Target, a nucleotide modification associated domain-containing protein from Bacillota: MMKNNNKFDRHKQLCEELNEVYKAKNIAYGDSFGKTFQELGVISAVTRMYDKFNRIKALSTGAENKVMDESLKDTFKDMANYCLMTLIELEIQEQRGSEDVE

Starting nanobody (VHH): QVQLVESGGGLVQAGGSLRLSCAASGFTEVVWRMEWYRQAPGKEREGVASIFTTGHGTRYADSVKGRFTISRDNAKNTVYLQMNSLKPEDTAVYYCNVKAFGPGDPRYNYWGQGTQVTVSA

Modelled complex:
Amino acid sequence: MMKNNNKFDRHKQLCEELNEVYKAKNIAYGDSFGKTFQELGVISAVTRMYDKFNRIKALSTGAENKVMDESLKDTFKDMANYCLMTLIELEIQEQRGSEDVE
Amino acid sequence: QVQLVESGGGLVQAGGSLRLSCAASGFTEVVWRMEWYRQAPGKEREGVASIFTTGHGTRYADSVKGRFTISRDNAKNTVYLQMNSLKPEDTAVYYCNVKAFGPGDPRYNYWGQGTQVTVSA
Repeated sequence: MMKNNNKFDRHKQLCEELNEVYKAKNIAYGDSFGKTFQELGVISAVTRMYDKFNRIKALSTGAENKVMDESLKDTFKDMANYCLMTLIELEIQEQRGSEDVE
Repeated sequence: QVQLVESGGGLVQAGGSLRLSCAASGFTEVVWRMEWYRQAPGKEREGVASIFTTGHGTRYADSVKGRFTISRDNAKNTVYLQMNSLKPEDTAVYYCNVKAFGPGDPRYNYWGQGTQVTVSA
């Protein structure tokens, strides 16, 4: 068991993991999240996050706690990355809005 | 067909070295993390070492830091565990674990069948 009682270090380690997953997906499959966001707007991201939120609710309130360690944590990580990816797209949108007529 | 093939286990005297390999093949998924776990008789499976495929990030259990080194060969999709200064308490079945994802959201978690490491006093 890894010894890690410092929450600051754990937070940093999780952020690094989220970035590694994001990079690996983009290298392998391209930026489908960004393309969908450009076509449909923020609602496309909200829809993906809503599915993850419902899964978190089910796992948190169900009697299936034995699998919770892997699937619950993974679902939270997916949600966290969707939030970060949404922020990136909103920044891009704001930059375009300040430069171009919509 | 996904296949994980561990090799390199065996019997070694305390203080000795072994190098474990896990050859991963048959993936249509994207491997993003490769890990080694171990399980001694009567104990819970525990994490030993972990490596990300896109960078150099590695993590180790406290009990093996400084003695074990995880590495990978990007060209062959193979992960290694170099085990030095082995102790009897390192005796266990060692398992390869590969984390991957497909297009979109699907996550996959694959396990090898394990390779025995026995360290005699």

The site lay on the target's helices, where Val21, Ala24, Ile27, Ala28 and Tyr29 offered nonpolar surface among charged residues such as Glu17, Glu20, Lys25, Lys52, Asp74 and Asp78. All three of the nanobody's binding loops, CDR1 to CDR3, reached it. Numbering is sequential along each chain and follows no antibody scheme. All structures and outcomes here were computed, and none was tested experimentally.

## Mutant 1

Phe52Gln/Asp105Met ranked far worse than the starting design and could not be placed reliably on the target. In CDR2, Phe52 had rested against target Glu17 and Glu20. In CDR3, Asp105 had formed a salt bridge with target Lys52 and a hydrogen bond with Tyr82. Losing either the ring or the charge could have been responsible.

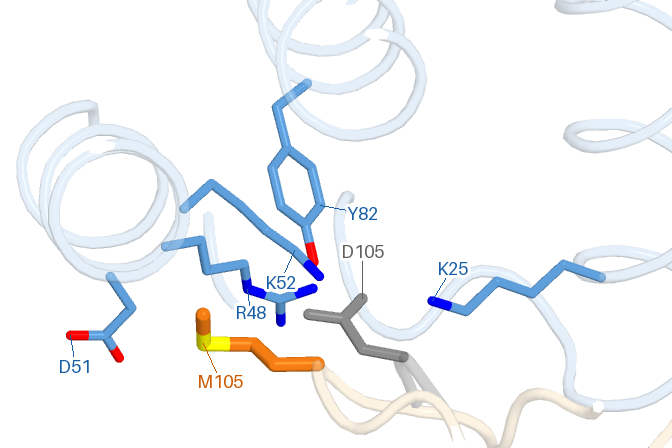
Asp105Met near target Lys25, Lys52 and Tyr82, with the old side chain gray, the new one orange and target residues blue. Each close-up shows one of several predicted models, with close polar atoms joined by dashes; the text follows the consensus of the predictions, so the two can differ.

## Mutant 2

The calculation disfavored Val30Met/Phe101Trp, and its binding mode was uncertain. Val30 in CDR1 had touched target Ala28 and Tyr29, while Phe101 in CDR3 had covered Ala24, Lys25 and Tyr29. Both replacements were larger and may have crowded this shared patch.

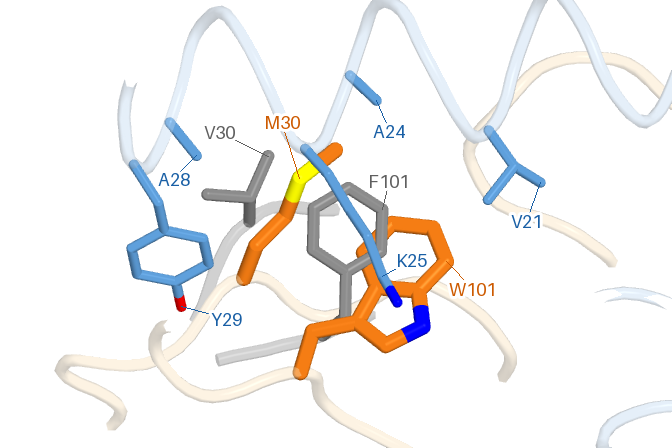
Val30Met/Phe101Trp with target Val21, Ala24, Lys25, Ala28 and Tyr29.

## Mutant 3

Val30Pro scored below the starting design, with no dependable model of the complex. Proline restricts the backbone, so it may have bent CDR1 away from valine's fit against target Ala28 and Tyr29.

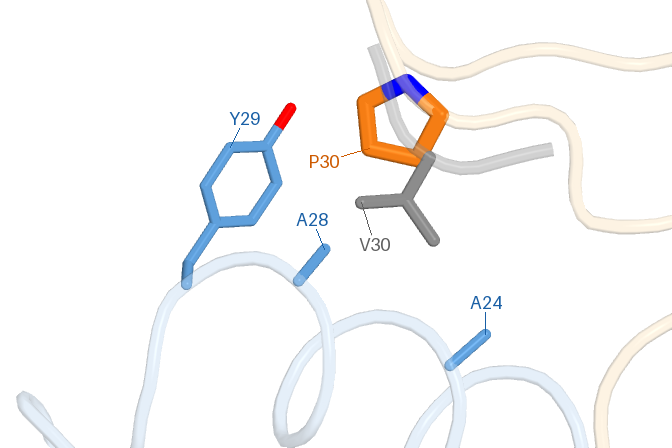
Val30Pro beside target Ala24, Ala28 and Tyr29.

## Mutant 4

Phe101Ile was predicted to strengthen binding and became the current lead. Isoleucine gave up the ring's packing against target Ala24 and Tyr29, reached Val21, and kept both the Lys25 contact and the backbone hydrogen bond to Tyr29. Binder Val30 now touched Ala24 and made its own backbone hydrogen bond to Tyr29, suggesting that the smaller side chain let CDR1 settle closer. Binder Asp105 lost its salt bridge to target Lys52 and moved against Lys25.

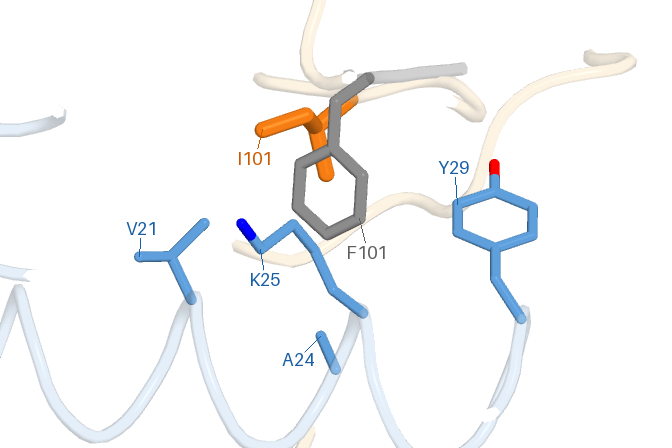
Phe101Ile among target Val21, Ala24, Lys25 and Tyr29.

## Mutant 5

Ile101Phe/Arg107Ser ranked worse than the current lead. The restored ring touched more of the target helix, but the nanobody shifted, and its Val30 lost contact with target Ala24 and Tyr29. In CDR3, Ser107 only grazed target Asp74 and Asp78, where arginine had lain against the first and formed a salt bridge with the second. Both changes may have contributed.

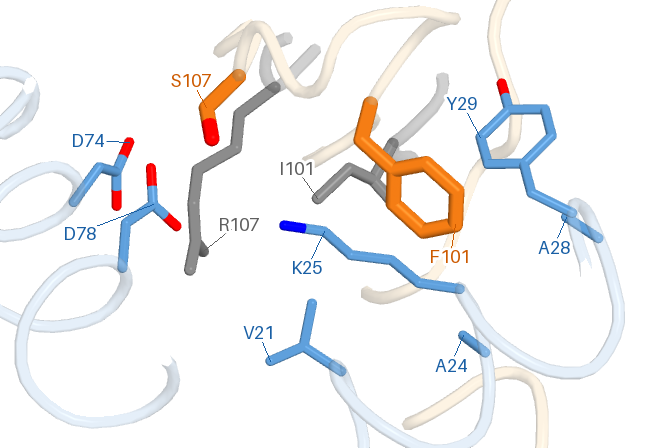
Ile101Phe/Arg107Ser with target Ala24, Lys25, Tyr29, Asp74 and Asp78.

## Mutant 6

Phe52Tyr/Thr54Ile was favored by the calculation and was carried forward alongside Ile101. Tyrosine kept the ring's contacts with target Glu16, Glu17 and Glu20, adding a hydroxyl suited to polar surroundings. Also in CDR2, Ile54 gave up threonine's hydrogen bond to target Glu20 and extended its packing from Ala24 to Lys23 and Ile27. This wider nonpolar contact plausibly helped, although neither change was tested alone.

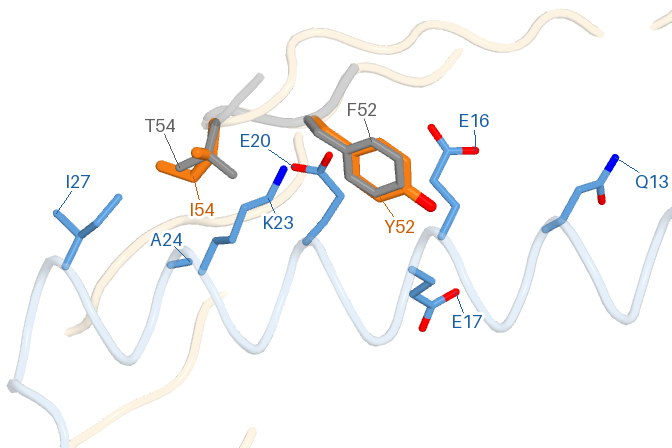
Phe52Tyr/Thr54Ile along target Glu16, Glu17, Glu20, Lys23, Ala24 and Ile27.

## Mutant 7

Gly55Tyr/Asp105Tyr scored far below the current lead. Position 55 in CDR2 kept its backbone hydrogen bond to target Glu20, but neighboring Ile54 lost Lys23 and Ile27. Tyr105 lay against target Lys25, Tyr82 and Met85, without aspartate's salt bridge to Lys25 or hydrogen bond to Tyr82. The new aromatic packing apparently did not repay these losses.

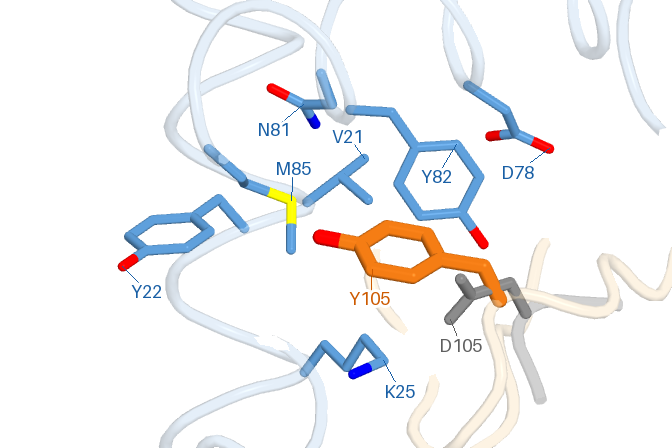
Asp105Tyr near target Lys25, Tyr82 and Met85.

## Mutant 8

Tyr52Trp/Arg107Gln was strongly disfavored, and the nanobody's placement became uncertain. Tryptophan may have been too large for tyrosine's position against target Glu16, Glu17 and Glu20, while neutral glutamine could not replace arginine's salt bridge to Asp78.

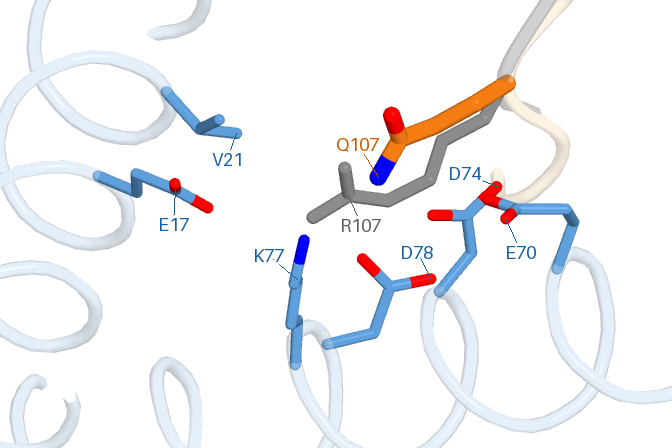
Arg107Gln near target Asp74, Lys77 and Asp78.

## Mutant 9

Val30Ala/Arg107Ser was predicted to weaken binding. Alanine retained the packing and backbone hydrogen bond with target Tyr29 but no longer reached Ala24 or Ala28. Serine touched target Asp74 but made no salt bridge to Asp78. Each shorter side chain thus gave something up, and their costs could not be separated.

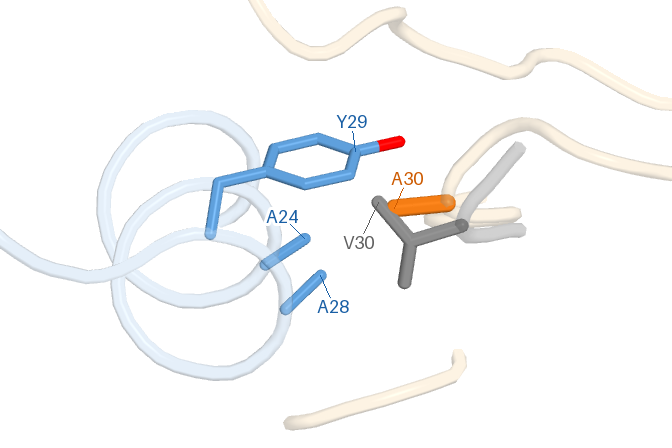
Val30Ala beside target Ala24, Ala28 and Tyr29.

## Mutant 10

Ile101Pro ranked far worse than the current lead and yielded no trustworthy binding geometry. Isoleucine had touched target Lys25 and hydrogen-bonded through its backbone to Tyr29. Proline, with its constrained ring and missing amide hydrogen, probably disrupted that arrangement.

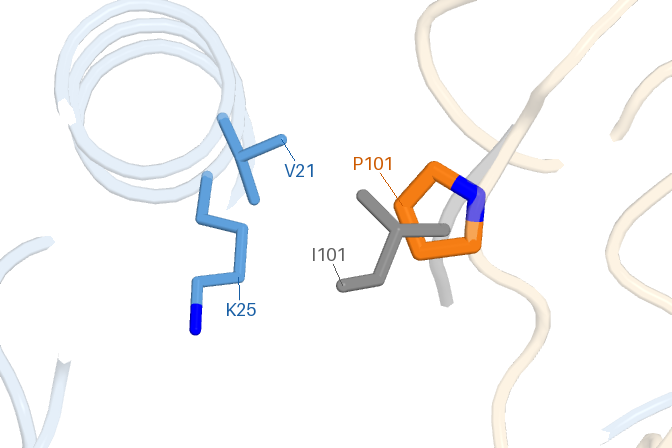
Ile101Pro, overlaid on the earlier design's pose, with target Val21 and Lys25.

## Mutant 11

Asp105Val scored below the current lead. Valine touched target Lys52 but lacked aspartate's salt bridge to Lys25 and hydrogen bond to Tyr82. Binder Gly104 gained a backbone hydrogen bond to Lys25, which seemingly fell short of compensating. This single change suggested that the carboxylate mattered between the target's lysines.

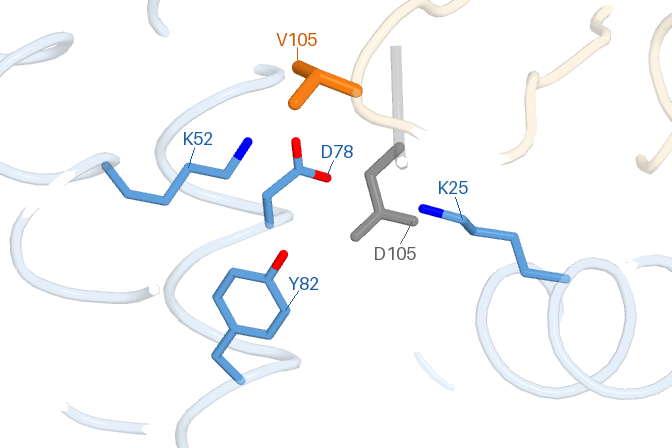
Asp105Val among target Lys25, Lys52, Asp78 and Tyr82.

## Mutant 12

Pro103Asn/Pro106Glu ranked better, and both CDR3 changes joined the current lead. Asn103 touched target Tyr29 as proline had, and position 106 still made no lasting contact. The difference appeared at binder Asp105, which now formed salt bridges with both target Lys25 and Lys52, although it also approached the like-charged Asp78. Removing the prolines may have let the loop position that aspartate better.

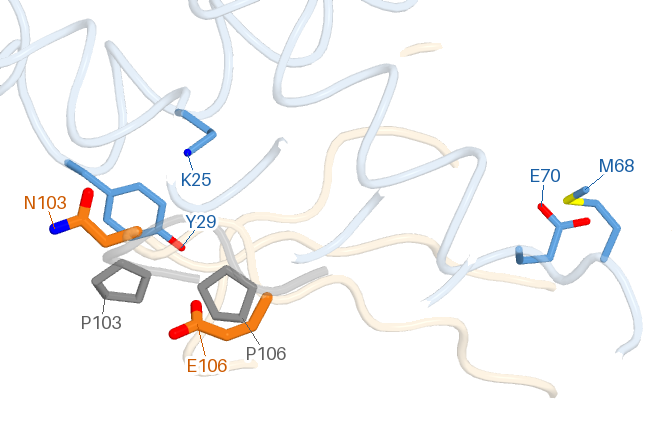
Pro103Asn/Pro106Glu with target Lys25, Tyr29, Met68 and Glu70.

## Mutant 13

Ile101Glu/Gly102Phe was predicted to weaken binding greatly. Glu101 gained a salt bridge to target Lys25 but sat near the negative Asp78, and Phe102 rested on Tyr29, which glycine had only brushed. The nanobody shifted, its Trp32 leaving target Glu17 and Val21 for Asp74. The local gains apparently came at the expense of the overall fit.

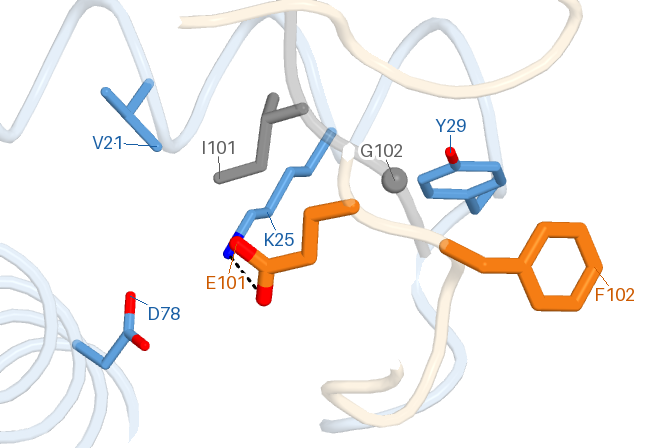
Ile101Glu/Gly102Phe near target Val21, Lys25, Tyr29 and Asp78.

## Mutant 14

Arg107Val scored far below the current lead. Valine still touched target Asp74, but the salt bridge to Asp78 was gone. With nothing else changed, this was the clearest evidence that the acidic patch favored a long, positive side chain.

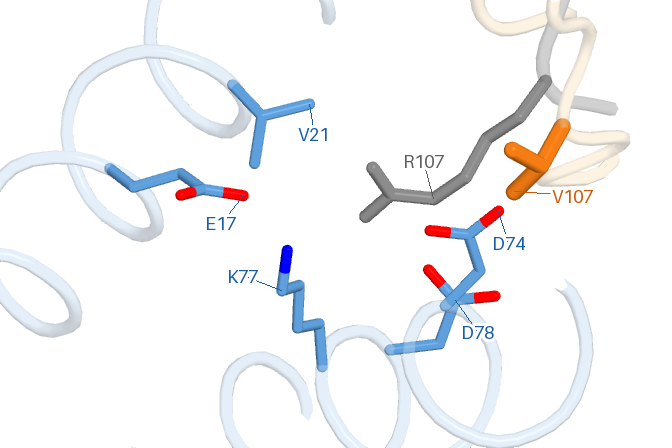
Arg107Val near target Asp74, Lys77 and Asp78.

## Mutant 15

The calculation strongly disfavored Val30Leu/Asn103Val and could not settle on a binding mode. Leucine may have overfilled valine's space against target Ala24, Ala28 and Tyr29. Alternatively, the branched Val103 may have altered the CDR3 shape that had placed asparagine against Tyr29.

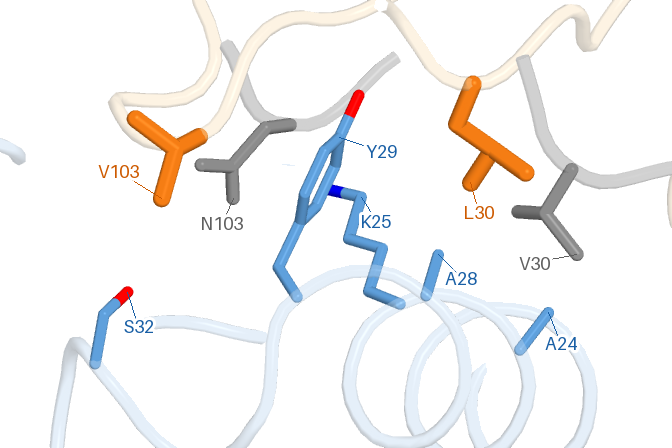
Val30Leu/Asn103Val with target Ala24, Lys25, Ala28 and Tyr29.

## Mutant 16

Asp105Ser/Arg107Glu ranked far worse, with no reliable placement on the target. Serine removed the charge that had paired with target Lys25 and Lys52, and glutamate put a negative charge where arginine had met Asp74 and Asp78. Lost attraction and added repulsion were both likely.

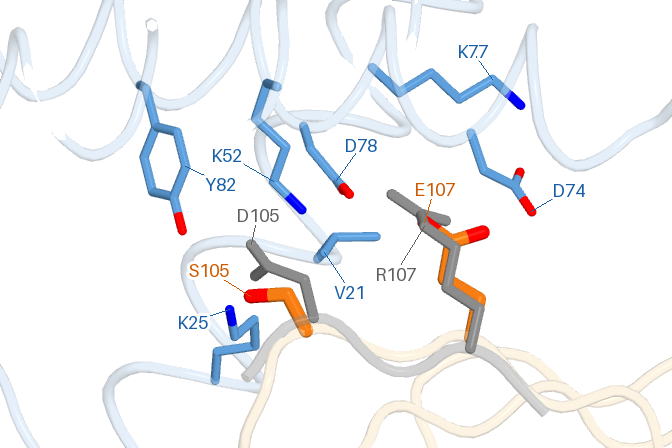
Asp105Ser/Arg107Glu, overlaid on the earlier design's pose, with target Lys25, Lys52, Asp74, Asp78 and Tyr82.

## Mutant 17

Tyr52Leu/Asn103Ser scored below the current lead. Leucine touched only Glu20 of the target glutamates that tyrosine had covered, while Ser103 preserved the contact with target Tyr29. Binder Thr53 and Ile54 gained backbone hydrogen bonds to Glu20, but the ring's lost coverage of Glu16 and Glu17 may have counted for more.

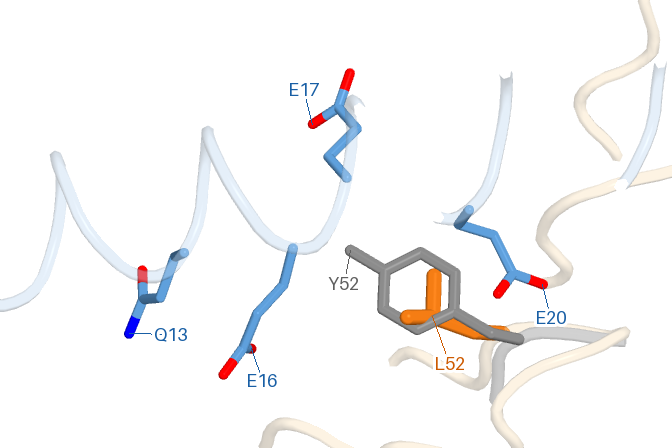
Tyr52Leu beside target Gln13, Glu16, Glu17 and Glu20.

## Mutant 18

Tyr52Arg/Gly55Leu was strongly disfavored, and its position on the target was uncertain. Arginine might have seemed a match for target Glu16, Glu17 and Glu20, but it removed the ring that had lain against them. Leucine may also have strained CDR2 where glycine's backbone had bonded to Glu20.

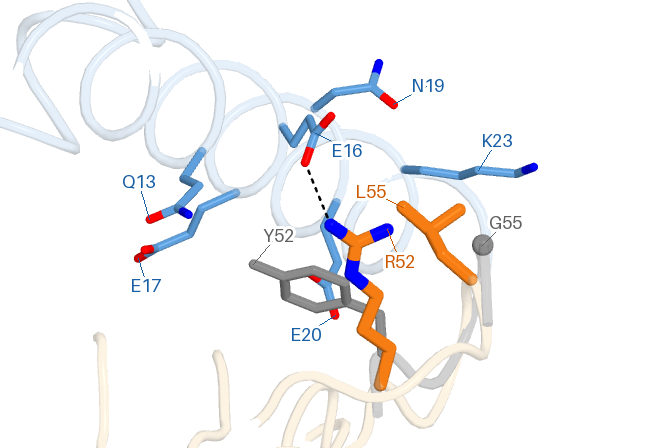
Tyr52Arg/Gly55Leu along target Glu16, Glu17, Glu20 and Lys23.

## Mutant 19

Ile101Asp/Asp105Asn ranked far worse than the current lead. Asp101 paired with target Lys25 but approached Asp78, as glutamate had. Asn105 kept the hydrogen bond to target Tyr82 and added one to the Arg48 backbone, but lost the lysine salt bridges. The nanobody shifted, and its Trp32 again left target Glu17 and Val21, suggesting that an acid at 101 pulled it out of register.

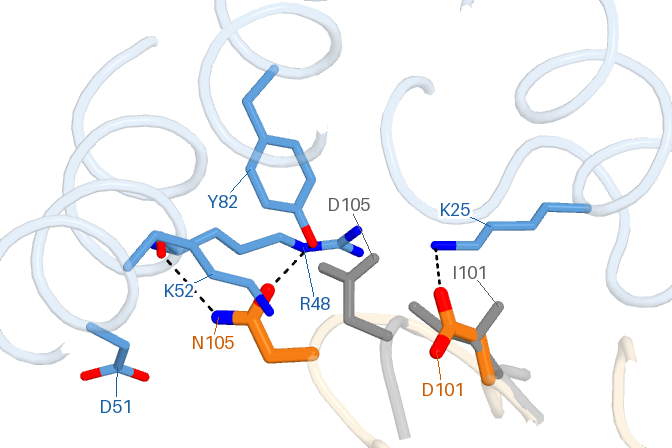
Ile101Asp/Asp105Asn with target Lys25, Arg48, Lys52 and Tyr82, with the earlier binder overlaid on the new pose.

## The final design

The best design was mutant 12, which carried Phe52Tyr/Thr54Ile/Phe101Ile/Pro103Asn/Pro106Glu. It ranked far better than the start, and its interface was modelled with confidence.

Final sequence: QVQLVESGGGLVQAGGSLRLSCAASGFTEVVWRMEWYRQAPGKEREGVASIYTIGHGTRYADSVKGRFTISRDNAKNTVYLQMNSLKPEDTAVYYCNVKAIGNGDERYNYWGQGTQVTVSA

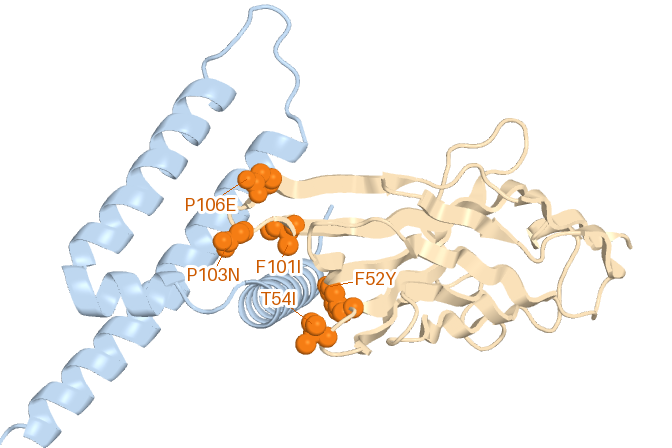
The final complex, with the target pale blue, the binder pale orange and side chains that differ from the start shown as orange spheres.

The predictions favored compact, branched nonpolar side chains along the target helix from Lys23 to Tyr29: valine at binder position 30 and isoleucine at 101, both making backbone hydrogen bonds to Tyr29, and probably isoleucine at 54. Against target Glu16, Glu17 and Glu20, they favored a ring the size of tyrosine at 52, with glycine retained at 55. Binder Trp32 and Arg33 also engaged target Glu17 but were never varied.

In CDR3, the calculation favored matched charges: binder Asp105 between target Lys25 and Lys52, and Arg107 against target Asp74 and Asp78. Replacing the prolines at 103 and 106 was favored as a pair. Single changes argued against proline at 30 or 101 and against removing the charge at 105 or 107. Paired changes argued less directly against extra bulk at 30, 55 or 101, against losing or enlarging the ring at 52, and against an acid at 101, even one that formed a new salt bridge.